Engineer: A tyrosine following a lysine-lysine-proline run is the landmark of this site. The target is an XRE family transcriptional regulator from Bacillota, possibly just one domain of it.

Target: MIDDSSMKFCNLLAQMIKEAGLSNVKFYTALGIKKPYFYDILSGKVNPPPSERQFAMLRLLKPKPEQIELFFDLAAQERNEVPADIAQTLKNKDLCRELRNDIDYEKLLKNGEYKNE

Starting 76-residue minibinder: GEPMSPREQFAELLLALAERTEDPALAARLYRWYRILMAAPGRRFFAPDDEEDEAELRYAEEFPDYDDDDDDDDDD

Modelled complex:
């Protein structure tokens, strides 16, 4: 819904911690990361943490589903990666095998341009 | 023909998943990331390391004595 290109991961994280009713100290202590690293994440001085930390944060924060999607998307954009939840889903080899049966190779070999508009 | 790159293969899995899901919001997100992956060849499609120590190692090297935590008694 919100196409907010100015929203940053650190701003969403700060909001989610407050909504979870956690203090910063309780949050980073439970997460198991060092205080200087946490505050540099929260201030935007460093990129969002890698995927395992992202999942650990969400297990503590338990946010609404729409915030989960935004959380992963912002982290991915700022880390220049694919969203961690999508990447984790596609590590399931049985799912990948089934999905490959559905791939429309005719469209793929024509370069997916039917979706560029 | 030439085989698909790993990035293209991963993007095709996103497209296949988008076509199978019943949730329109999830499908729209998967279509969006499909297009992003196809347009940005430098973007990593998986996290490059499974270890989460890269940033923590830098902070441990730069702040070796910063491991004392201020307990939550002083946060305002």
């Amino acid at each position: 819904m919100i196409d907010d290109s100015s929203m940053k991961f650190c701003n969403l994280l700060a909001q989610m911690i407050k909504e979870a009713g956690l203090s910063n100290v309780k949050f980073y202590t439970a997460l198991g990361i060092k205080k200087p690293y946490f505050y540099d994440i929260l201030s935007g001085k460093v990129n969002p943490p890698p995927s395992e930390r992202q999942f650990a944060m969400l297990r503590l924060l338990k946010p609404k589903p729409e915030q989960i999607e935004l959380f992963f998307d912002l982290a991915a954009q700022e880390r220049n990666e694919v969203p961690a939840d999508i990447a984790q889903t596609l590590k399931n080899k049985d799912l990948c095998r089934e999905l490959r049966n559905d791939i429309d190779y005719e469209k793929l070999l024509k370069n997916g341009e039917y979706k560029n508009e | 023909g030439e085989p698909m790159s790993p990035r293209e293969q991963f993007a095709e899995l996103l497209l296949a998943l988008a076509e199978r899901t019943e949730d329109p919001a999830l499908a729209a997100r998967l279509y969006r990331w499909y297009r992003i992956l196809m347009a940005a060849p430098g973007r990593r499609f998986f996290a490059p390391d499974d270890e989460e120590d890269e940033a923590e190692l830098r902070y441990a090297e730069e702040f070796p004595d910063y491991d004392d935590d201020d307990d939550d008694d002083d946060d305002d």

Analyst: All the structures and outcomes here come from computation, with no experimental measurement behind them. The starting minibinder has no reliably predicted placement on the target. Each round is compared with the working design, the best so far.

Engineer: Is binding diminished in the E19M+E52K variant?

Analyst: No, it is predicted to be about the same. Removing acids from the binder's first helix and a loop leaves its placement unresolved, so neither change stays.

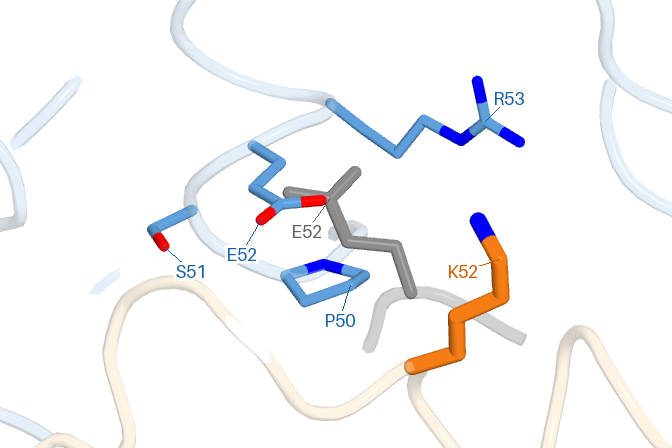
E52K near target Pro50 and Arg53, with the old side chain gray, the new one orange and target residues blue. In every panel, a dashed line is a polar contact in that particular model; the text counts only contacts that most of the models share.

Engineer: Give me a call on E56M: keep, cut, or indifferent?

Analyst: Indifferent; predicted binding is flat. Swapping an acid for methionine in the binder's third helix gives no trustworthy contacts to interpret.

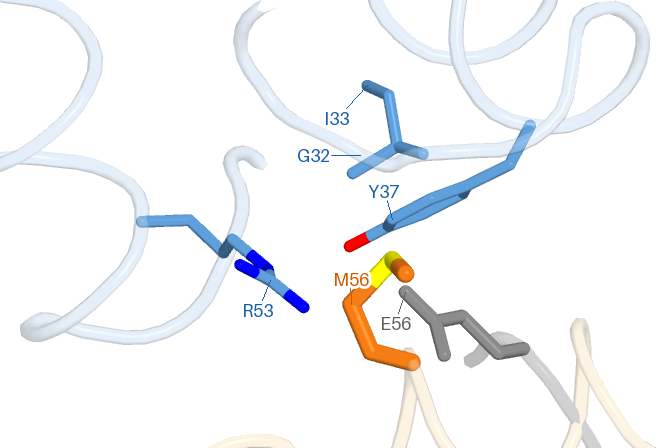
E56M near target Tyr37 and Arg53.

Engineer: If Y31M were adopted, would it be worth keeping?

Analyst: Not especially; modelled binding barely changes. The binder's second helix loses an aromatic ring, and the docking remains uncertain.

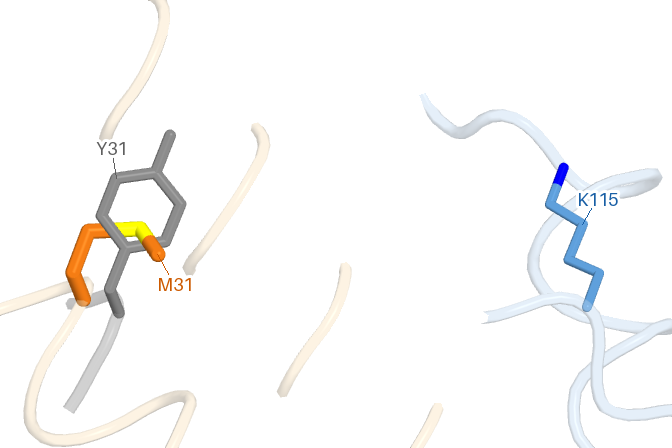
Y31M near target Lys115.

Engineer: Does Y66M diminish binding?

Analyst: No, it is predicted to hold level. The same substitution in the fourth helix also leaves the binder unsettled.

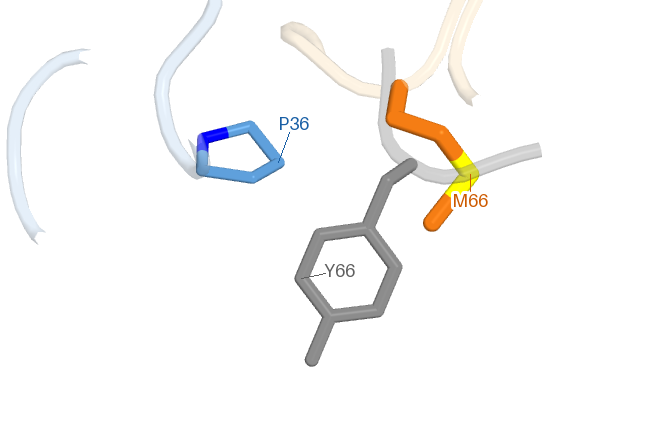
Y66M near target Pro36.

Engineer: Keep, cut, or indifferent on L37Q+E52Q?

Analyst: Cut; predicted binding worsens. Glutamines replace a leucine in the binder's second helix and a loop glutamate. Neither version docks convincingly, so contacts cannot explain the decline.

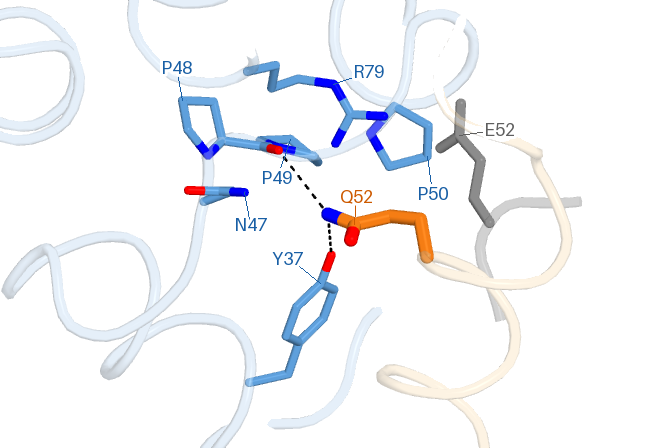
E52Q near target Tyr37, Pro50 and Arg79, with the old binder laid onto the new pose.

Engineer: Would L14Q+F46L be worth keeping?

Analyst: No, computed binding declines. The binder's first helix becomes more polar and a loop loses a ring, but without a dependable pose the cause is unclear. We still hold the starting design.

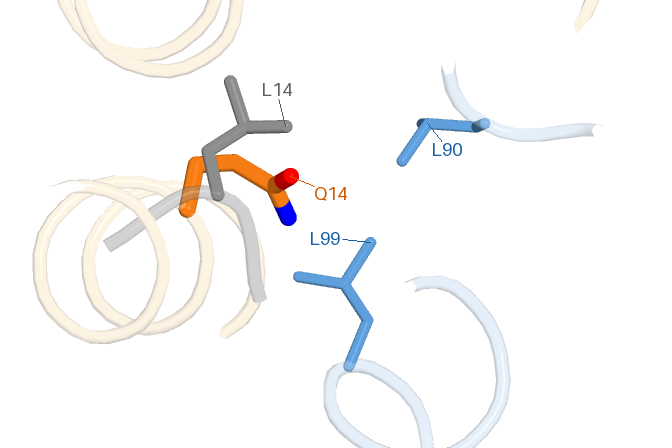
L14Q near target Leu90 and Leu99, with the old binder laid onto the new pose.

Engineer: Is binding diminished with R43M?

Analyst: No, it is predicted to be greatly enhanced. The binder now adopts a defined pose, with its loop residue Met43 against target Asn80 and Glu81. A flexible, uncharged side chain plausibly lies along this loop more easily than arginine, whose charge is costly to bury. This becomes the working design.

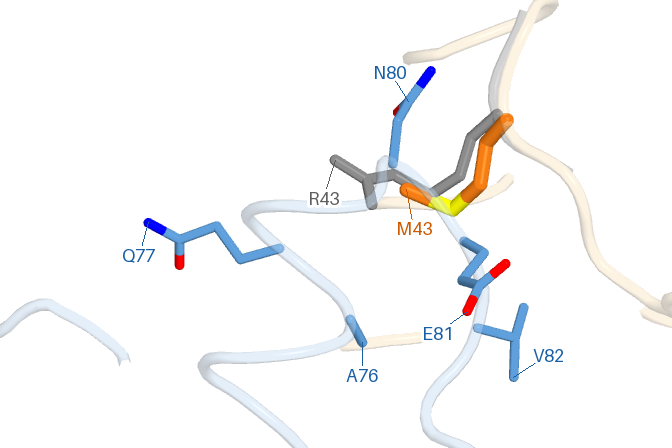
R43M near target Asn80, Glu81 and Val82.

Engineer: What is your call on W33Y?

Analyst: Cut; predicted binding worsens sharply. Trp33, in the binder's second helix, hydrogen-bonds to target Asp73 and rests against Ala76, Gln77 and Pro83. With tyrosine, the defined pose disappears. The indole probably combines a broad face and a well-placed donor in a way the smaller ring cannot.

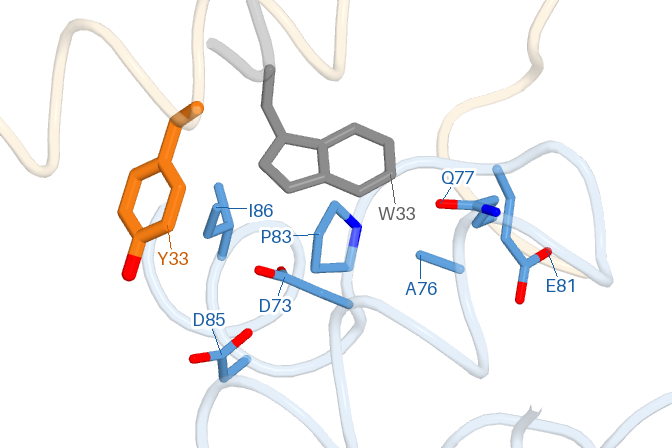
W33Y near target Asp73, Ala76 and Pro83, with the variant laid onto the earlier design's pose.

Engineer: If we adopted A40N+D68A, would it be worth keeping?

Analyst: Yes, modelled binding improves. In a binder loop, Ala40 has no lasting target contact, whereas Asn40 hydrogen-bonds to target Asn80. Binder Met43 also picks up target Val82. Position 68, in the fourth helix, makes no steady contact either way. The new bond may help, but the changes are not separated, and both join the working design.

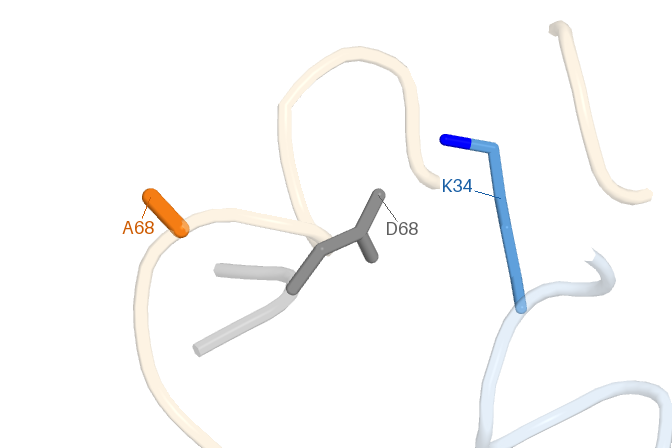
D68A near target Lys34.

Engineer: Is binding diminished in the R29M variant?

Analyst: Yes, the prediction shows a large loss. Arg29, in the binder's second helix, forms salt bridges with target Asp73 and Asp85 and lies against Glu69 and Ile86. With methionine, the placement becomes unreliable, suggesting that this acidic patch needs a positive partner.

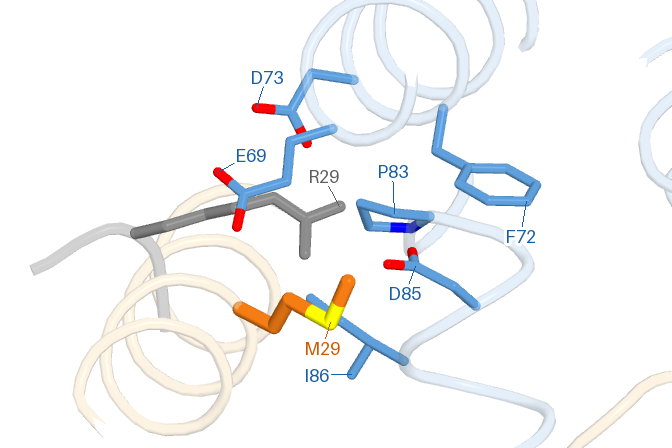
R29M near target Asp73, Asp85 and Ile86, with the variant laid onto the earlier design's pose.

Engineer: Give me a call on F45M+Y66L+D71L.

Analyst: Indifferent; computed binding is flat. Binder loop position 45 only grazes target Val82 and Ala87 with either side chain. In the fourth helix, Leu66 keeps target Pro36 but loses Lys35, and Leu71 gives up a faint touch on Val25. Gains and losses elsewhere may cancel, and nothing carries forward.

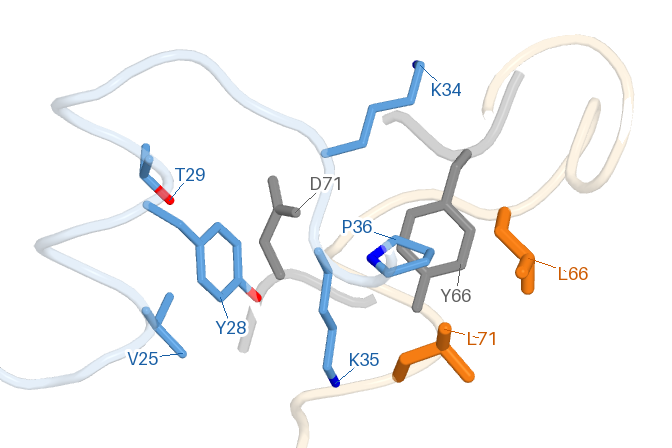
Y66L and D71L near target Val25, Lys35 and Pro36.

Engineer: Would L17I+D53Y be worth adopting?

Analyst: No, predicted binding falls steeply. In the binder's first helix, Ile17 retains target Leu90 and adds Leu99. Binder loop residue Asp53 touches target Pro50 and pairs with Arg79, while Tyr53 does neither. The pose shifts, and binder Glu56 loses its salt bridge to target Arg53. The lost charge pairing is a likely cause, though isoleucine could contribute.

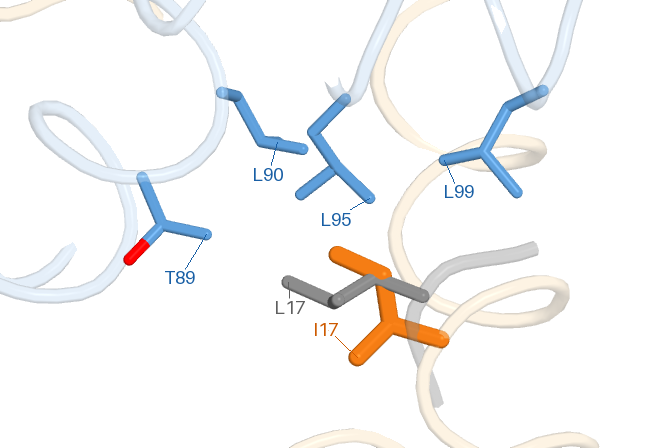
L17I near target Leu90 and Leu99.

Engineer: Does F45Y+F63Y diminish binding?

Analyst: No, it is predicted to be essentially undiminished. Both binder loop rings gain a hydroxyl. Position 45 stays marginal, and Tyr63 still covers target Pro36 but loses the backbone hydrogen bond to Lys34. New contacts from the binder's first helix may compensate. The working design stands.

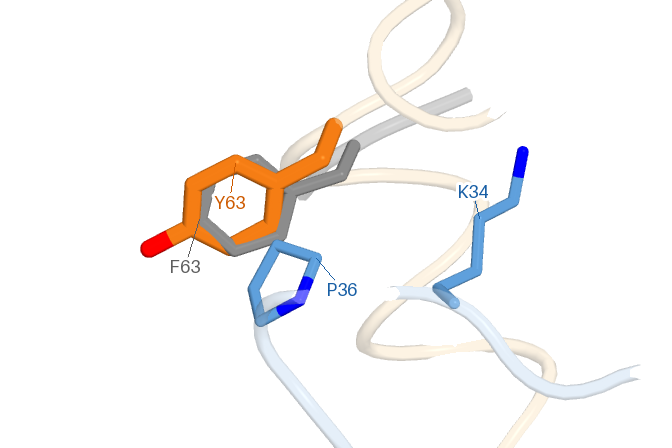
F63Y near target Lys34 and Pro36.

Engineer: Keep, cut, or indifferent on A47K+D71A+D74N?

Analyst: Keep; predicted binding improves, though the contacts explain it poorly. Binder loop position 47 trades a faint touch on target Lys91 for a lysine near Arg79, normally a repulsive arrangement. Ala71 no longer brushes target Val25, and loop position 74 remains out of contact. Binder Leu13 gains target Arg100, while binder Arg44 loses both a repulsion with Arg79 and a salt bridge with Glu81. All three changes enter the working design, with no individual credit.

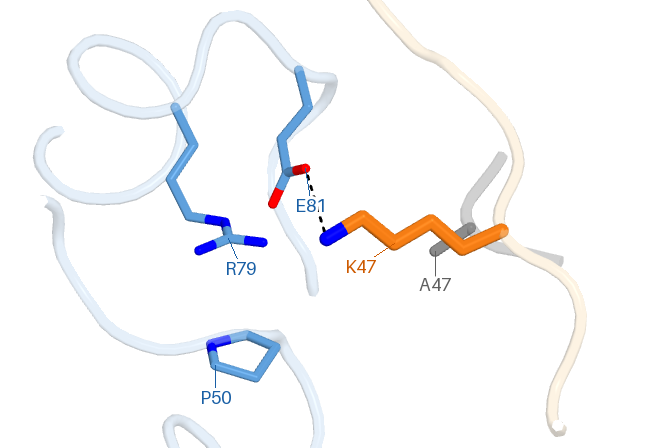
A47K near target Pro50, Arg79 and Glu81.

Engineer: If A25R+Y66L were adopted, would it be worth keeping?

Analyst: Not especially; modelled binding barely moves. In the binder's second helix, Arg25 makes a salt bridge to target Glu69 where alanine had no steady partner, while Leu66 again keeps Pro36 and loses Lys35. These might offset each other, or both may matter little. Neither stays.

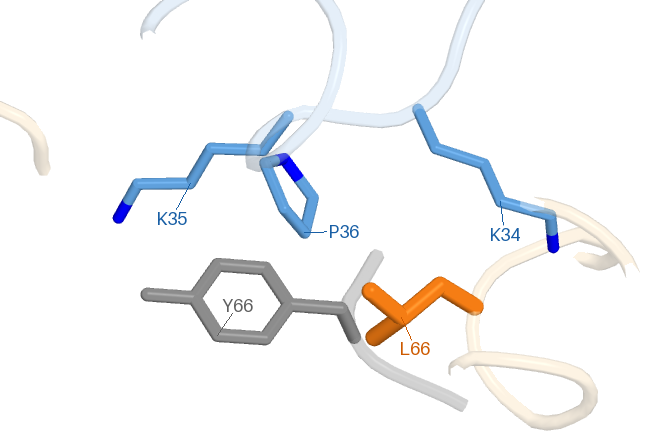
Y66L near target Lys35 and Pro36.

Engineer: Is binding diminished in the W33Q+D73Y variant?

Analyst: Yes, it is predicted to weaken. Binder Gln33 still reaches target Pro83 and Ile86, but loses Ala76 and the hydrogen bond to target Asp73. The binder's own Asp73, in its tail, pairs with target Lys35, hydrogen-bonds to Tyr28 and touches Val25; tyrosine keeps none of that. Either loss could account for the decline.

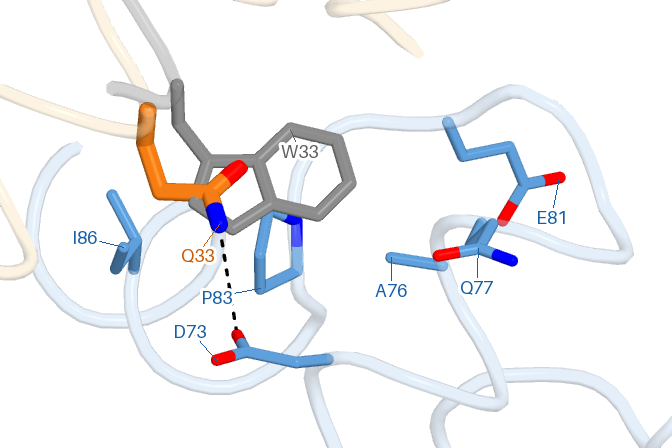
W33Q near target Asp73, Ala76, Pro83 and Ile86.

Engineer: Your call on K47P?

Analyst: Cut; computed binding worsens. Binder Pro47 escapes the like charge of target Arg79 and settles against Lys91, but the pose shifts. Binder Asp49 and Asp53 lose their salt bridges to target Lys91 and Arg79, although Glu56 picks up Arg79. Proline may restrict a loop that alanine and lysine leave freer to position its acids.

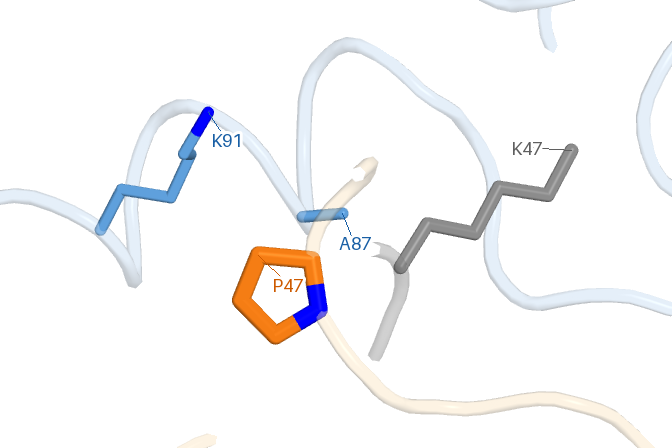
K47P near target Ala87 and Lys91, with the old binder laid onto the new pose.

Engineer: Would F63W be worth keeping?

Analyst: Not especially; predicted binding hardly changes. Like phenylalanine, binder Trp63 covers target Pro36 and keeps the backbone hydrogen bond to Lys34. Any of the aromatic rings tried seems adequate here.

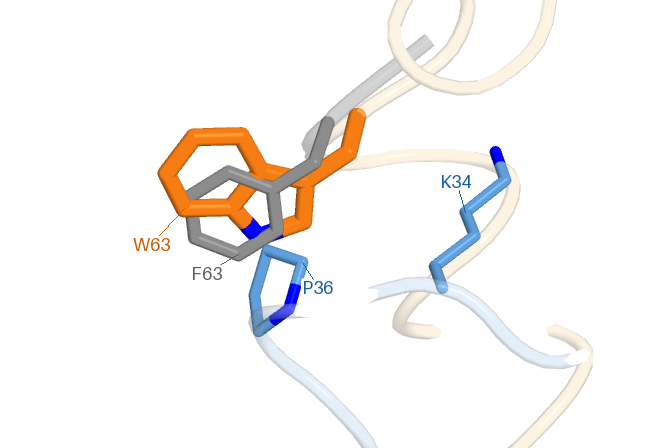
F63W near target Lys34 and Pro36.

Engineer: Is binding diminished with L14M?

Analyst: No, it is modelled as about equal. In the binder's first helix, Leu14 only skims target Ile86 and Leu90, while Met14 sits more firmly on Ile86. Binder Glu12 gains a salt bridge to target Arg100, but binder Leu13 loses Leu99. The exchange appears even, so leucine stays.

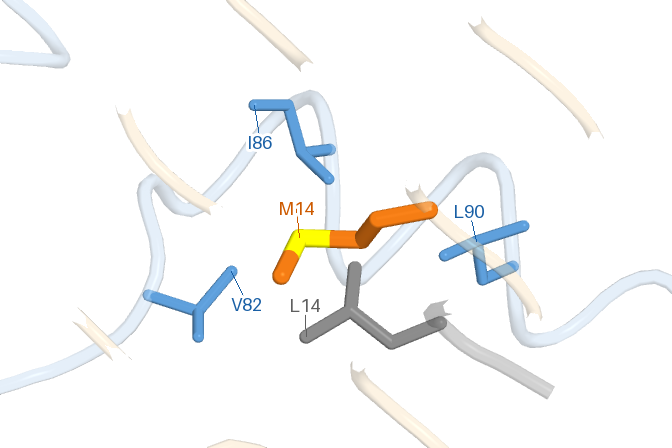
L14M near target Val82, Ile86 and Leu90.

Engineer: Which design is best overall?

Analyst: The one carrying A40N+R43M+A47K+D68A+D71A+D74N. It has a confidently modelled interface and is predicted to bind far better than the start.

Final sequence: GEPMSPREQFAELLLALAERTEDPALAARLYRWYRILMANPGMRFFKPDDEEDEAELRYAEEFPDYDADDADDNDD

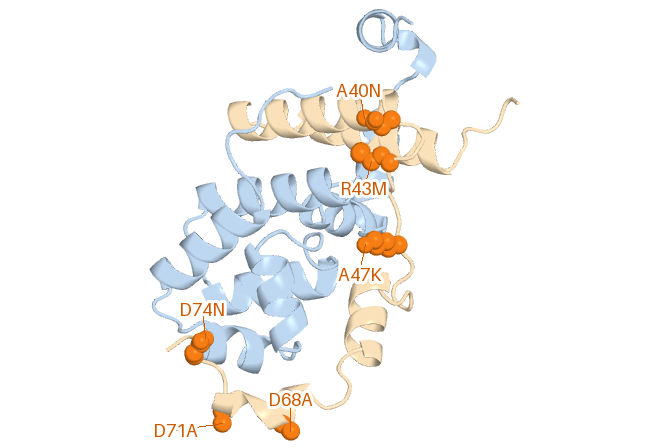
The final complex, with the target pale blue, the binder pale orange and side chains that differ from the start as orange spheres.

Engineer: What does this target want from a binder?

Analyst: The predictions most clearly favor three binder residues, each supported by a single change. Arg29 supplies positive charge between target Asp73 and Asp85. Trp33 offers a broad ring and a hydrogen-bond donor beside target Asp73 and Pro83. Uncharged Met43 lies along the target loop from Asn80 to Val82.

The modelled contacts also favor hydrophobic side chains at binder positions 10, 13 and 17 against target Leu90, and acids at 49, 53, 56 and 73 facing target Lys91, Arg79, Arg53 and Lys35, respectively. Binder Tyr59 rests on the landmark, target Tyr37, and an aromatic at 63 covers Pro36. These positions are less directly tested.

The predictions argue against neutralizing binder Arg29, shrinking Trp33, restoring Arg43 or putting proline at 47. More tentatively, they disfavor replacing binder Asp53 or Asp73 with tyrosine. An extra contact seems to offer little when existing ones are lost along the way.